# Substitutions in an antibody Fv against a bacterial coiled coil domain-containing protein

Target, a bacterial coiled coil domain-containing protein: MNREQYIDNMAAKLKEWNAEVEKLEAKAQRAGTDAKKEISKEIQELRTKKNVAQDKLDDVKEAGEDAWKELQTEAEDAFEDIKSALDNAVNRFEDI

Starting Fv, numbered sequentially along each chain: VH: EVQLLESGGGLVQPGGSLRLSCAASGFTIGSNYMAWVRQAPGKGLEWVSLLRRFRNTAYYADSVKGRFTISRDNSKNTLFLQMNRLRVEDTAVYFCVRAQFVRWGSYDLWGRGTLVTVSS VL: DIQMTQSPSTLSASVGDRVTMTCRASQTVANYLAWYQQKPGKAPKLLIYQASTLQSGIPSRFSGSGSGTEFTLTISSLQPDDVATYYCQQYGEHGTFGLGTKVEIK

In silico complex, binder last:
């Protein structure tokens, strides 16, 4: 996978995950008081993780051809971190 | 081998200016998130400024915004903090630090610090 | 801004004791929390990052736990070399430090 393909795949994942966060935001709007607090906390944590993942994508875009591969592990770790958190939140709040 | 070394601290009157330097060795400063953290005598730690890797986007604590400027010279592998209109409350040891995971920390590499004293 | 509250301010214990200290954030910081050790006249040293991950070269008697708003640093068996001030830092937004917990022997 070359640098451009890697960047495009990362960007596509972030776009997809942003749409999932928006769905959780809609659930928070229609939830009762206790559930709304819990979902809103998860949304805040997901936004923080998404911003980290976006920073890693931006770093890959700005790194030179020799440096971008050195960033792959930290970028993949950040993407796995938000993916795991998002999957957990979607599953936990599925019935709301 | 991997280290940070600050210099440029000293005694200055209120309203004065100082420029701190941080020489890096064993790694490339432009490929890392770099920051300044300060500690007033007998006090805790306070984040001051951060410079984004690969580009010149800078962030500042509200207490120093408009007075301090962070920058780097990649050819000298050196980070700088230009401090203008210094106040007594800016008195602190200033640490140069490297962030390892995200722009805001954690800080895995610290310099020894350089003391800035602002007094009449 | 996210405020970090550490407790206790000072902790006195005997060599060999299990020591715990806490850090509370005013809003969730997920697992973006670090612990630092600082001895007088020295720069801080990173002990724990991402709430519970031990930094390379740090003794295994140090451990971190918690997520969200409540975090704990534990020293399983206090050693004389562990006399220091310990700071927590959240790094999800800006990078705010607690005021520190000073650990003393006896």
């Amino acid at each position: 996978m070359n640098r451009e393909q890697y960047i495009d795949n990362m960007a596509a994942k972030l776009k997809e995950w942003n749409a999932e966060v928006e769905k959780l935001e809609a659930k928070a709007q229609r939830a009762g008081t206790d559930a709304k607090k819990e979902i809103s906390k998860e949304i805040q944590e997901l936004r923080t993780k998404k911003n980290v993942a976006q920073d890693k994508l931006d770093d890959v875009k700005e790194a030179g051809e020799d440096a971008w591969k050195e960033l792959q592990t930290e970028a993949e770790d950040a993407f796995e971190d938000i993916k795991s958190a998002l999957d957990n939140a979607v599953n936990r709040f599925e019935d709301i | 081998e991997v280290q940070l070394l600050e210099s440029g601290g000293g005694l200055v009157q209120p309203g004065g200016s100082l420029r701190l330097s941080c020489a890096a060795s064993g790694f490339t400063i432009g490929s890392n998130y770099m920051a300044w953290v300060r500690q007033a005598p007998g006090k805790g730690l306070e984040w001051v400024s951060l410079l984004r890797r690969f580009r010149n986007t800078a962030y500042y604590a509200d207490s120093v915004k408009g007075r301090f400027t962070i920058s780097r010279d990649n050819s000298k592998n050196t980070l700088f903090l230009q401090m203008n209109r210094l106040r007594v409350e800016d008195t602190a040891v200033y640490f140069c630090v490297r962030a390892q995971f995200v722009r805001w920390g954690s800080y895995d590499l610290w310099g020894r610090g350089t003391l800035v004293t602002v007094s009449s | 801004d996210i405020q970090m509250t550490q407790s206790p301010s000072t902790l006195s214990a005997s060599v060999g004791d299990r020591v715990t200290m806490t850090c509370r954030a005013s809003q969730t910081v997920a697992n973006y929390l670090a612990w630092y050790q600082q001895k007088p006249g020295k720069a801080p040293k990173l002990l724990i990052y991402q709430a519970s991950t031990l930094q390379s070269g740090i003794p295994s008697r140090f451990s971190g736990s918690g997520s969200g708003t409540e975090f704990t640093l534990t020293i399983s068996s206090l050693q004389p070399d562990d006399v220091a001030t310990y700071y927590c830092q959240q790094y999800g937004e800006h990078g705010t430090f607690g005021l520190g917990t000073k650990v003393e022997i006896k």

All structures and effects described here were predicted by modelling, and none was checked by experiment.

## Round 1: VL Y32G

VL Y32G was expected to reduce affinity sharply. In the starting design, this CDR-L1 tyrosine lay against target T48 and V52, and with glycine in its place the Fv could no longer be positioned reliably on the target. Glycine has no side chain to cover those residues and also makes a loop more flexible, and either effect could have contributed. The starting design remained the current lead.

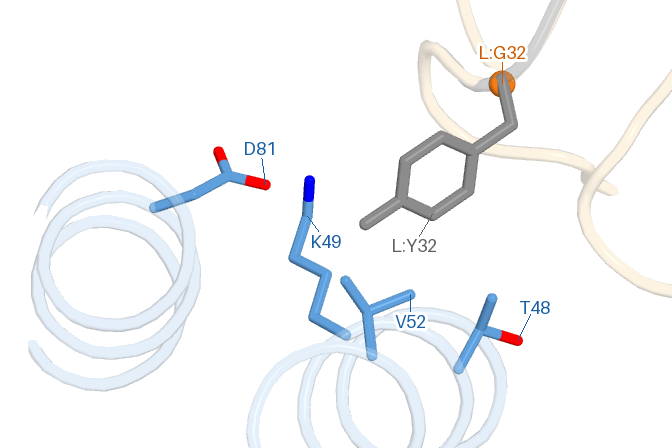
VL Y32G, overlaid on the earlier design's pose near target T48, K49 and V52, with the old side chain in gray, the new one in orange and target residues in blue. Dashes in these pictures mark polar contacts in a single prediction; only those that persist from model to model count as bonds in the text.

## Round 2: VH R103P

A reduction in affinity was expected from VH R103P. The arginine, in CDR-H3, had formed a salt bridge with target D55. Proline still rested against that aspartate but offered it no positive charge, and elsewhere VL T28 lost its packing against target K41. The missing charge pair was the likeliest cause, although proline may also have constrained the loop backbone. R103 was retained.

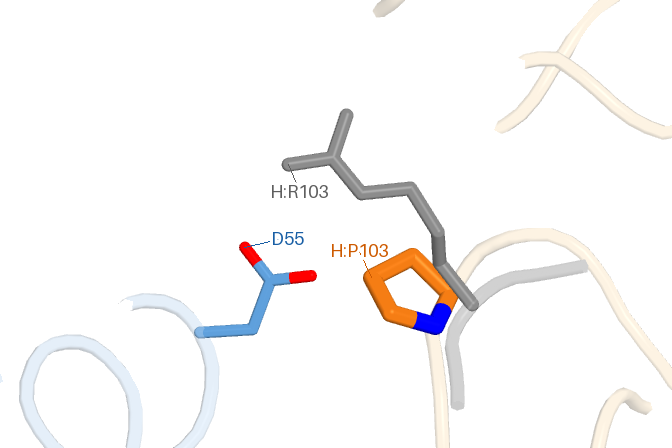
VH R103P beside target D55.

## Round 3: VH Y33F+R53K+R55E+F101R

Together, VH Y33F+R53K+R55E+F101R were expected to reduce affinity greatly. In the current lead, VH Y33 in CDR-H1 hydrogen-bonded to target D59. In CDR-H2, VH R53 formed salt bridges with target D59 and E74, and VH R55 with target E62. The backbone of VH F101, in CDR-H3, hydrogen-bonded to target K56.

The variant gave no dependable binding mode. Phenylalanine lacks the hydroxyl of tyrosine, glutamate at VH 55 would face another acid, and arginine at VH 101 would bring positive charge near a target lysine. Each was a plausible liability, but their effects could not be separated, and the set was discarded.

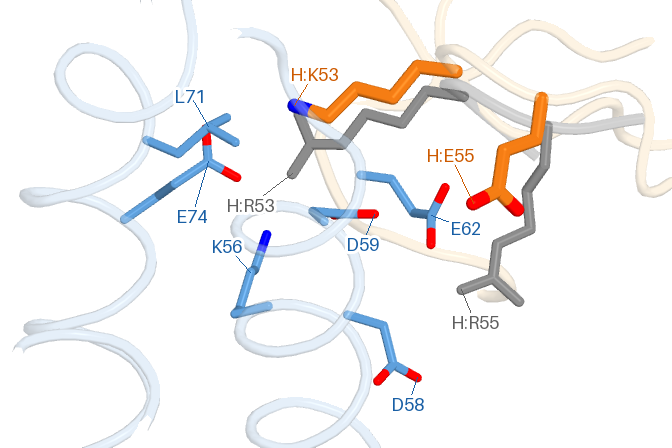
VH R53K and R55E, overlaid on the earlier design's pose near target K56, D59, E62 and E74.

## Round 4: VL G92K

VL G92K was also expected to cause a large reduction in affinity. The CDR-L3 glycine had only grazed target T48, whereas lysine packed against it. Elsewhere, VH Y33 gained packing on target D59, VH R52 exchanged its salt bridge with target D55 for one with E62, and VL T28 lost contact with target K41.

Such scattered changes suggested that fitting in the long side chain shifted the whole Fv. A new local contact can be costly if it disturbs the rest of an interface. The current lead was unchanged.

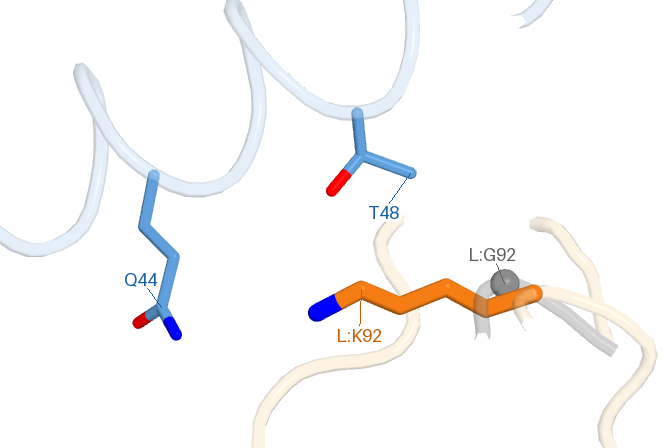
VL G92K near target Q44 and T48.

## Round 5: VH R53K + VL N31I

Affinity was expected to fall steeply with VH R53K + VL N31I. The arginine had paired with target D59 and E74, while the CDR-L1 asparagine had hydrogen-bonded to target K49. After the substitutions, the placement of the Fv was uncertain.

Lysine keeps the positive charge but lacks the broad guanidinium group that helps arginine engage separate carboxylates, and the isoleucine side chain cannot form hydrogen bonds. Either could have been responsible, and neither was adopted.

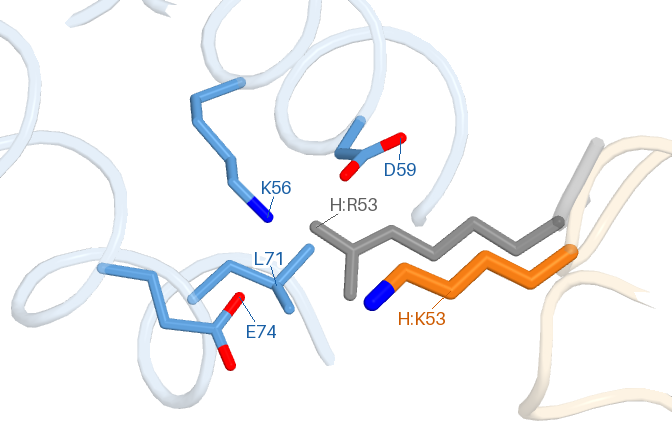
VH R53K among target K56, D59, L71 and E74.

## Round 6: VH F54Y

VH F54Y was expected to leave affinity essentially unchanged. The CDR-H2 phenylalanine sat against target D59, E62, A63 and L71, and tyrosine covered the same residues without gaining a hydrogen bond. The shared aromatic ring appeared to do the work, with the hydroxyl tolerated but of no evident use. The current lead kept F54.

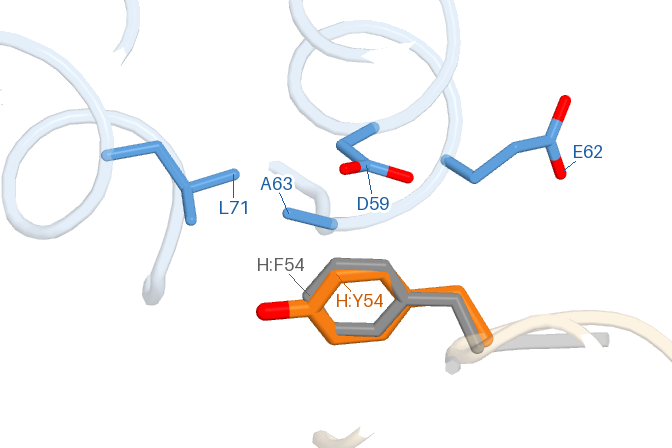
VH F54Y against target D59, E62, A63 and L71.

## Round 7: VH S31R+R55N

The pair VH S31R+R55N was expected to enhance affinity. The CDR-H1 serine had made no consistent contact with the target, but arginine reached E70 and formed a salt bridge. At VH 55, asparagine preserved the packing against target E62 while giving up the salt bridge there.

One reading was that the new charge pair outweighed the old one. Another was that asparagine suited CDR-H2 better by easing its crowding of positive charges. Neither substitution was tried alone, so the gain belonged to the pair, and both entered the current lead.

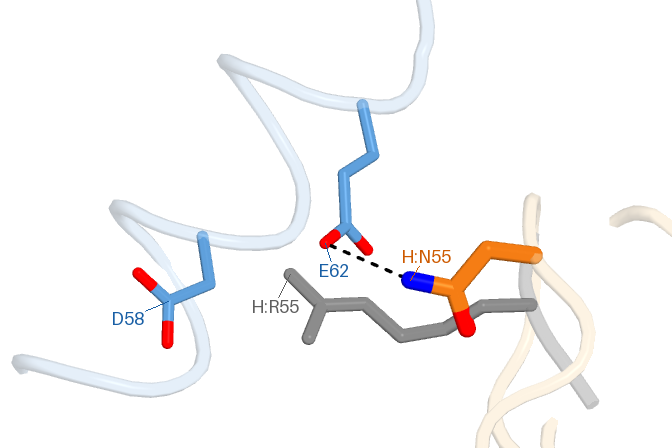
VH R55N near target D58 and E62.

## Round 8: VH R53S+R103D

VH R53S+R103D carried a large expected reduction in affinity. Both arginines had been paired with target acids, R53 with D59 and E74, and R103 with D55. Without them, no convincing complex emerged. Serine is short and neutral, and aspartate would turn the attraction to target D55 into repulsion. The result was consistent with a need for positive charge over this acidic surface, though it did not show which loss mattered more. Both arginines stayed.

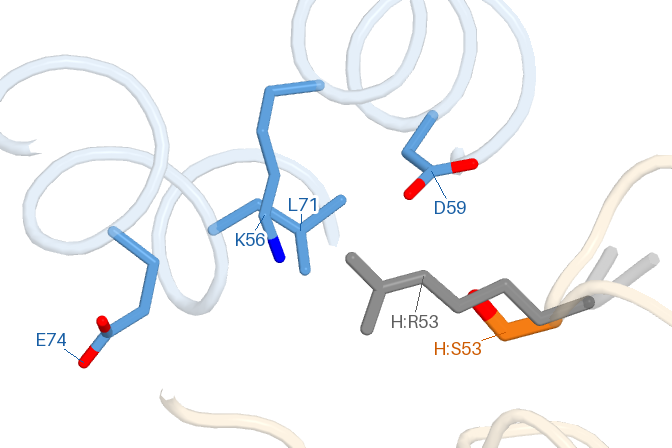
VH R53S near target K56, D59, L71 and E74.

## Round 9: VH R53Y

On its own, VH R53Y was expected to reduce affinity severely. Arginine had packed against target D59 and bridged it and E74, despite lying close to the like charge of target K56. The tyrosine variant had no well-defined position on the target.

This round isolated VH 53 and showed that a large, neutral side chain was not enough. Together with the lysine and serine variants, it suggested that the site favored both the charge and the shape of arginine, which was kept.

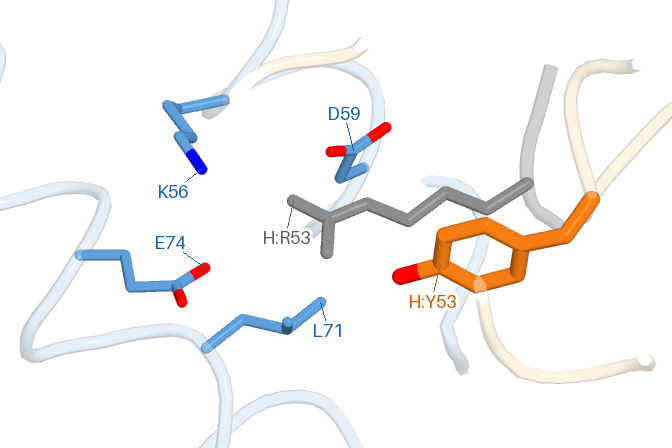
VH R53Y near target K56, D59, L71 and E74.

## Round 10: VH V102W

Enhanced affinity was expected for VH V102W. Valine at this CDR-H3 position had packed only against target V52, whereas tryptophan spread over N51, V52 and D55. Nearby VH residues gained contacts too: Y33 hydrogen-bonded to target D55, F101 packed against target V52, and the backbone of R103 hydrogen-bonded to target D55.

The broad indole ring probably covered helix surface that valine could not reach and helped seat the surrounding loop. As the only substitution in the round, it could be credited with the gain, and it joined the current lead.

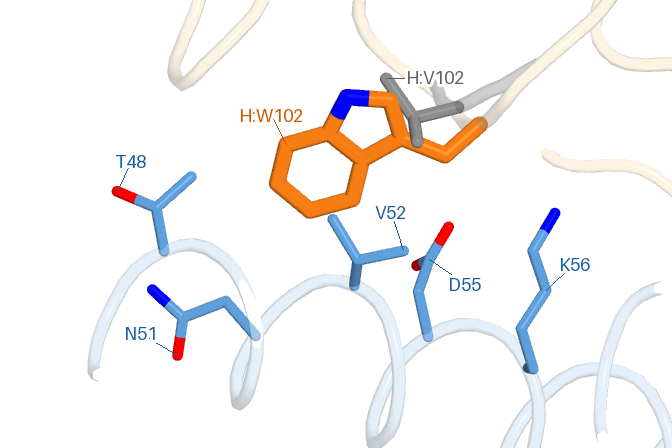
VH V102W beside target N51, V52 and D55.

## Round 11: VH Y33W+R53K+F101K + VL Y32S

With VH Y33W+R53K+F101K + VL Y32S, a major reduction in affinity was expected. In the current lead, VH Y33 hydrogen-bonded to target D55 and D59, VH R53 paired with target D59 and E74, VH F101 contacted target V52 and K56, and VL Y32 packed against target T48.

The variant could not be placed with confidence. It had lost the hydroxyl at VH 33, the guanidinium at VH 53 and the rings at VH 101 and VL 32 all at once, so no single cause could be assigned. None of these substitutions was carried forward.

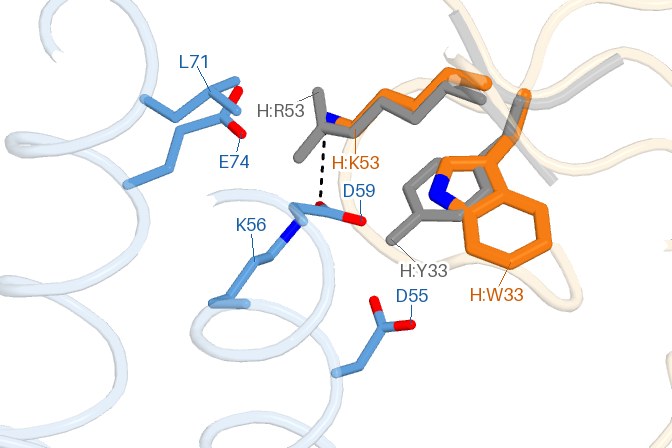
VH R53K and Y33W near target D55, K56, D59 and E74.

## Round 12: VH F101Y + VL Q27T+G92A+H94G

VH F101Y + VL Q27T+G92A+H94G was expected to enhance affinity. Tyrosine at VH 101 retained the packing on target V52 and the backbone hydrogen bond to target K56. Before and after substitution, VL 27 only brushed target Q44, VL 92 only brushed target T48, and VL 94 made no lasting contact. Meanwhile, VH Y33 lost its hydrogen bond to target D55, and VH R103 lost its backbone hydrogen bond and packing there.

The contacts did not explain the improvement. Subtle changes in loop shape were possible, but no individual substitution could be credited. All four became part of the current lead.

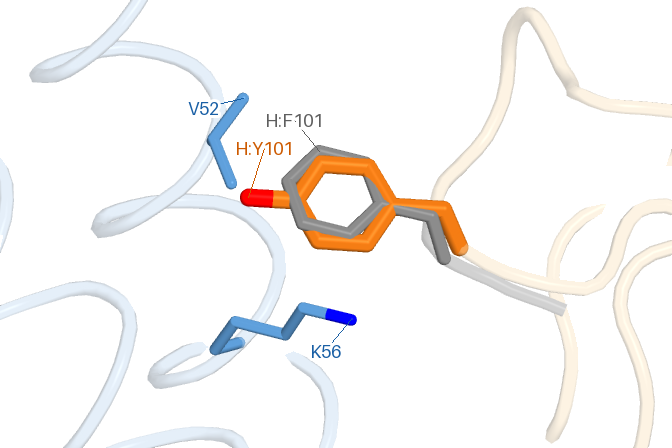
VH F101Y next to target V52 and K56.

## Round 13: VH Y33L + VL Y32W

The combination VH Y33L + VL Y32W was expected to reduce affinity substantially. Leucine at VH 33 lost the hydrogen bond to target D59 and made no stable contact in its place. Tryptophan at VL 32 still packed against target V52 but no longer against T48. VH F54 also lost its packing on target D59.

Leucine has no polar group to offer an aspartate, and the larger ring at VL 32 seemed to fit differently rather than cover more. Their shares of the loss were unresolved, and both tyrosines were kept.

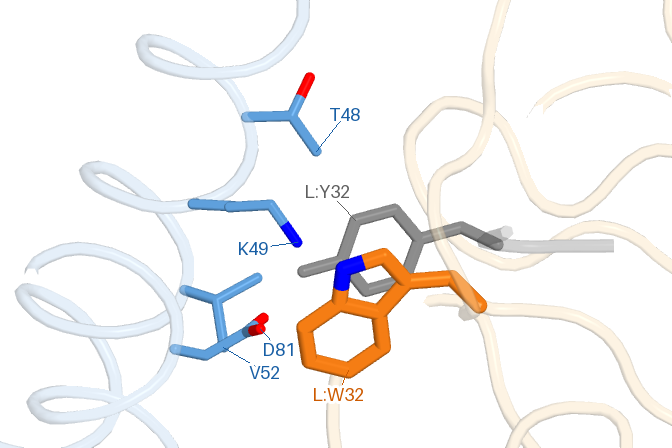
VL Y32W near target T48, K49 and V52.

## Round 14: VL A30K

For VL A30K, the expected reduction in affinity was large. The CDR-L1 alanine had packed against target E45. Lysine packed against both E45 and K49, but formed no salt bridge with the glutamate and brought its charge close to that of the target lysine. VL Y32 also lost its packing on target V52.

Repulsion and crowding were the likely causes. Although much of the target surface was acidic, the immediate neighbors appeared to decide whether added positive charge helped. Alanine stayed in the current lead.

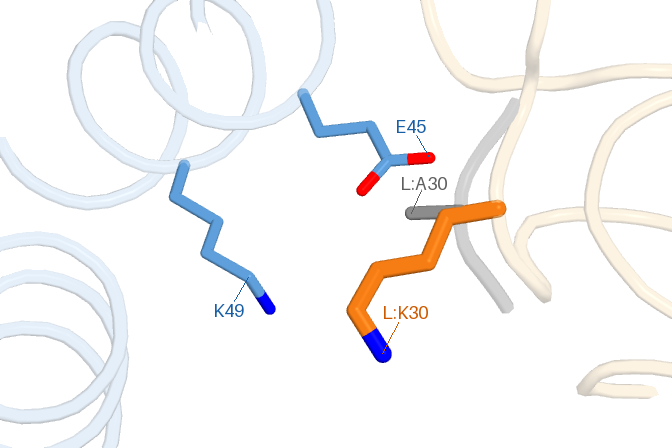
VL A30K beside target E45 and K49.

## Round 15: VH W102F

VH W102F was expected to reduce affinity. Phenylalanine packed against target N51, V52 and D55, just as tryptophan had, so the contact partners alone did not account for the difference. The smaller ring presumably covered them less completely, in keeping with the earlier advantage of tryptophan over valine. W102 was retained.

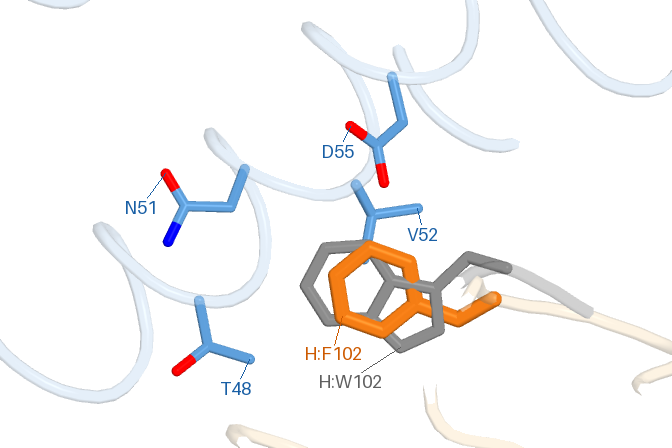
VH W102F against target N51, V52 and D55.

## Round 16: VH Y33P+R52Q+Y101T + VL T27D

A steep drop in affinity was expected from VH Y33P+R52Q+Y101T + VL T27D. Proline at VH 33 lost the hydrogen bond to target D59. In CDR-H2, VH R52 had formed salt bridges with target D55 and D59 and a hydrogen bond to the D55 backbone, whereas glutamine made only a hydrogen bond to D55. Threonine at VH 101 kept the backbone bond to target K56 but packed against E74 instead of V52. VL 27 remained marginal to target Q44, and VH N55 lost its packing on target E62.

The weakened network around target D55 and D59 was a plausible cause, though the substitutions were not separated. The current lead stood.

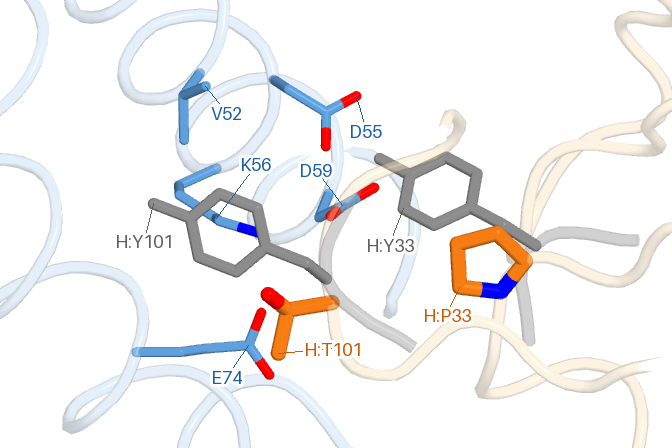
VH Y101T and Y33P near target V52, K56, D59 and E74.

## Round 17: VH W102S + VL A92Y

VH W102S + VL A92Y was expected to reduce affinity by a wide margin. Serine at VH 102 kept none of the tryptophan's packing on target N51, V52 and D55. Tyrosine at VL 92 packed against target T48, which alanine had scarcely reached, and hydrogen-bonded to the backbone of target E45, but VL A30 lost its packing on that glutamate.

Earlier rounds had disfavored both a smaller residue at VH 102 and a long one at VL 92, so both substitutions may have contributed. Neither was kept.

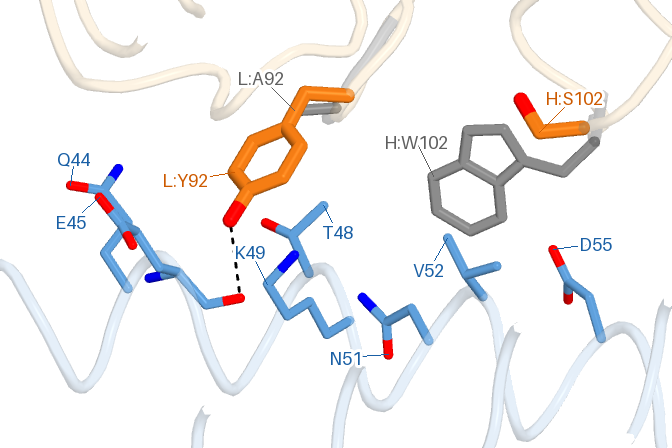
VH W102S and VL A92Y near target E45, T48, N51, V52 and D55.

## The final design

The best design was the lead established in round 12, carrying VH S31R+R55N+F101Y+V102W + VL Q27T+G92A+H94G. It was expected to have much higher affinity than the starting Fv, and its interface was modelled with confidence.

Final sequences: VH: EVQLLESGGGLVQPGGSLRLSCAASGFTIGRNYMAWVRQAPGKGLEWVSLLRRFNNTAYYADSVKGRFTISRDNSKNTLFLQMNRLRVEDTAVYFCVRAQYWRWGSYDLWGRGTLVTVSS VL: DIQMTQSPSTLSASVGDRVTMTCRASTTVANYLAWYQQKPGKAPKLLIYQASTLQSGIPSRFSGSGSGTEFTLTISSLQPDDVATYYCQQYAEGGTFGLGTKVEIK

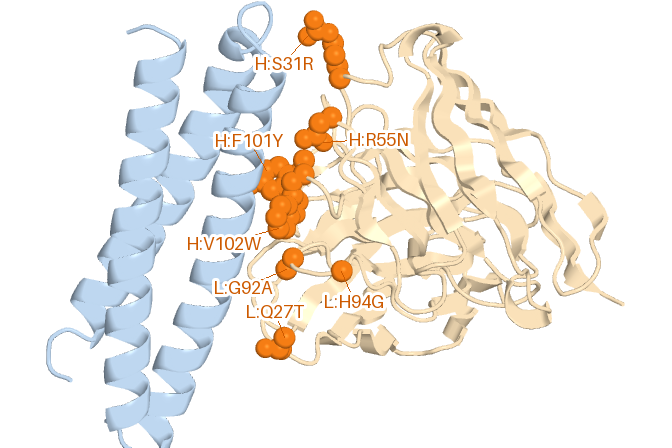
The whole final complex, with the target in pale blue, the Fv in pale orange and side chains that differ from the start as orange spheres.

## What the predictions favored for this target

The predictions favored arginines facing the acidic helical surface: VH R53 at target D59 and E74, VH R52 at D55 and D59, VH R103 at D55, and VH R31 at E70. The evidence was most direct for R53 and R103, which were each replaced alone. VH Y33 added a hydrogen bond to target D59, and every combination that replaced it fared poorly.

Aromatic side chains supplied much of the packing. Tryptophan was preferred at VH 102, over target N51, V52 and D55, and tyrosine at VL 32, over target T48 and V52. Phenylalanine and tyrosine served about equally at VH 54, against target A63 and L71, and both appeared in leads at VH 101, beside target V52.

Small residues were favored at VL 30 and VL 92, near target E45 and T48. The changes to avoid were replacing VH R53, shrinking VH W102, removing the ring at VL 32, placing positive charge beside target K49, and adding bulk at VL 92, where new contacts came with losses elsewhere.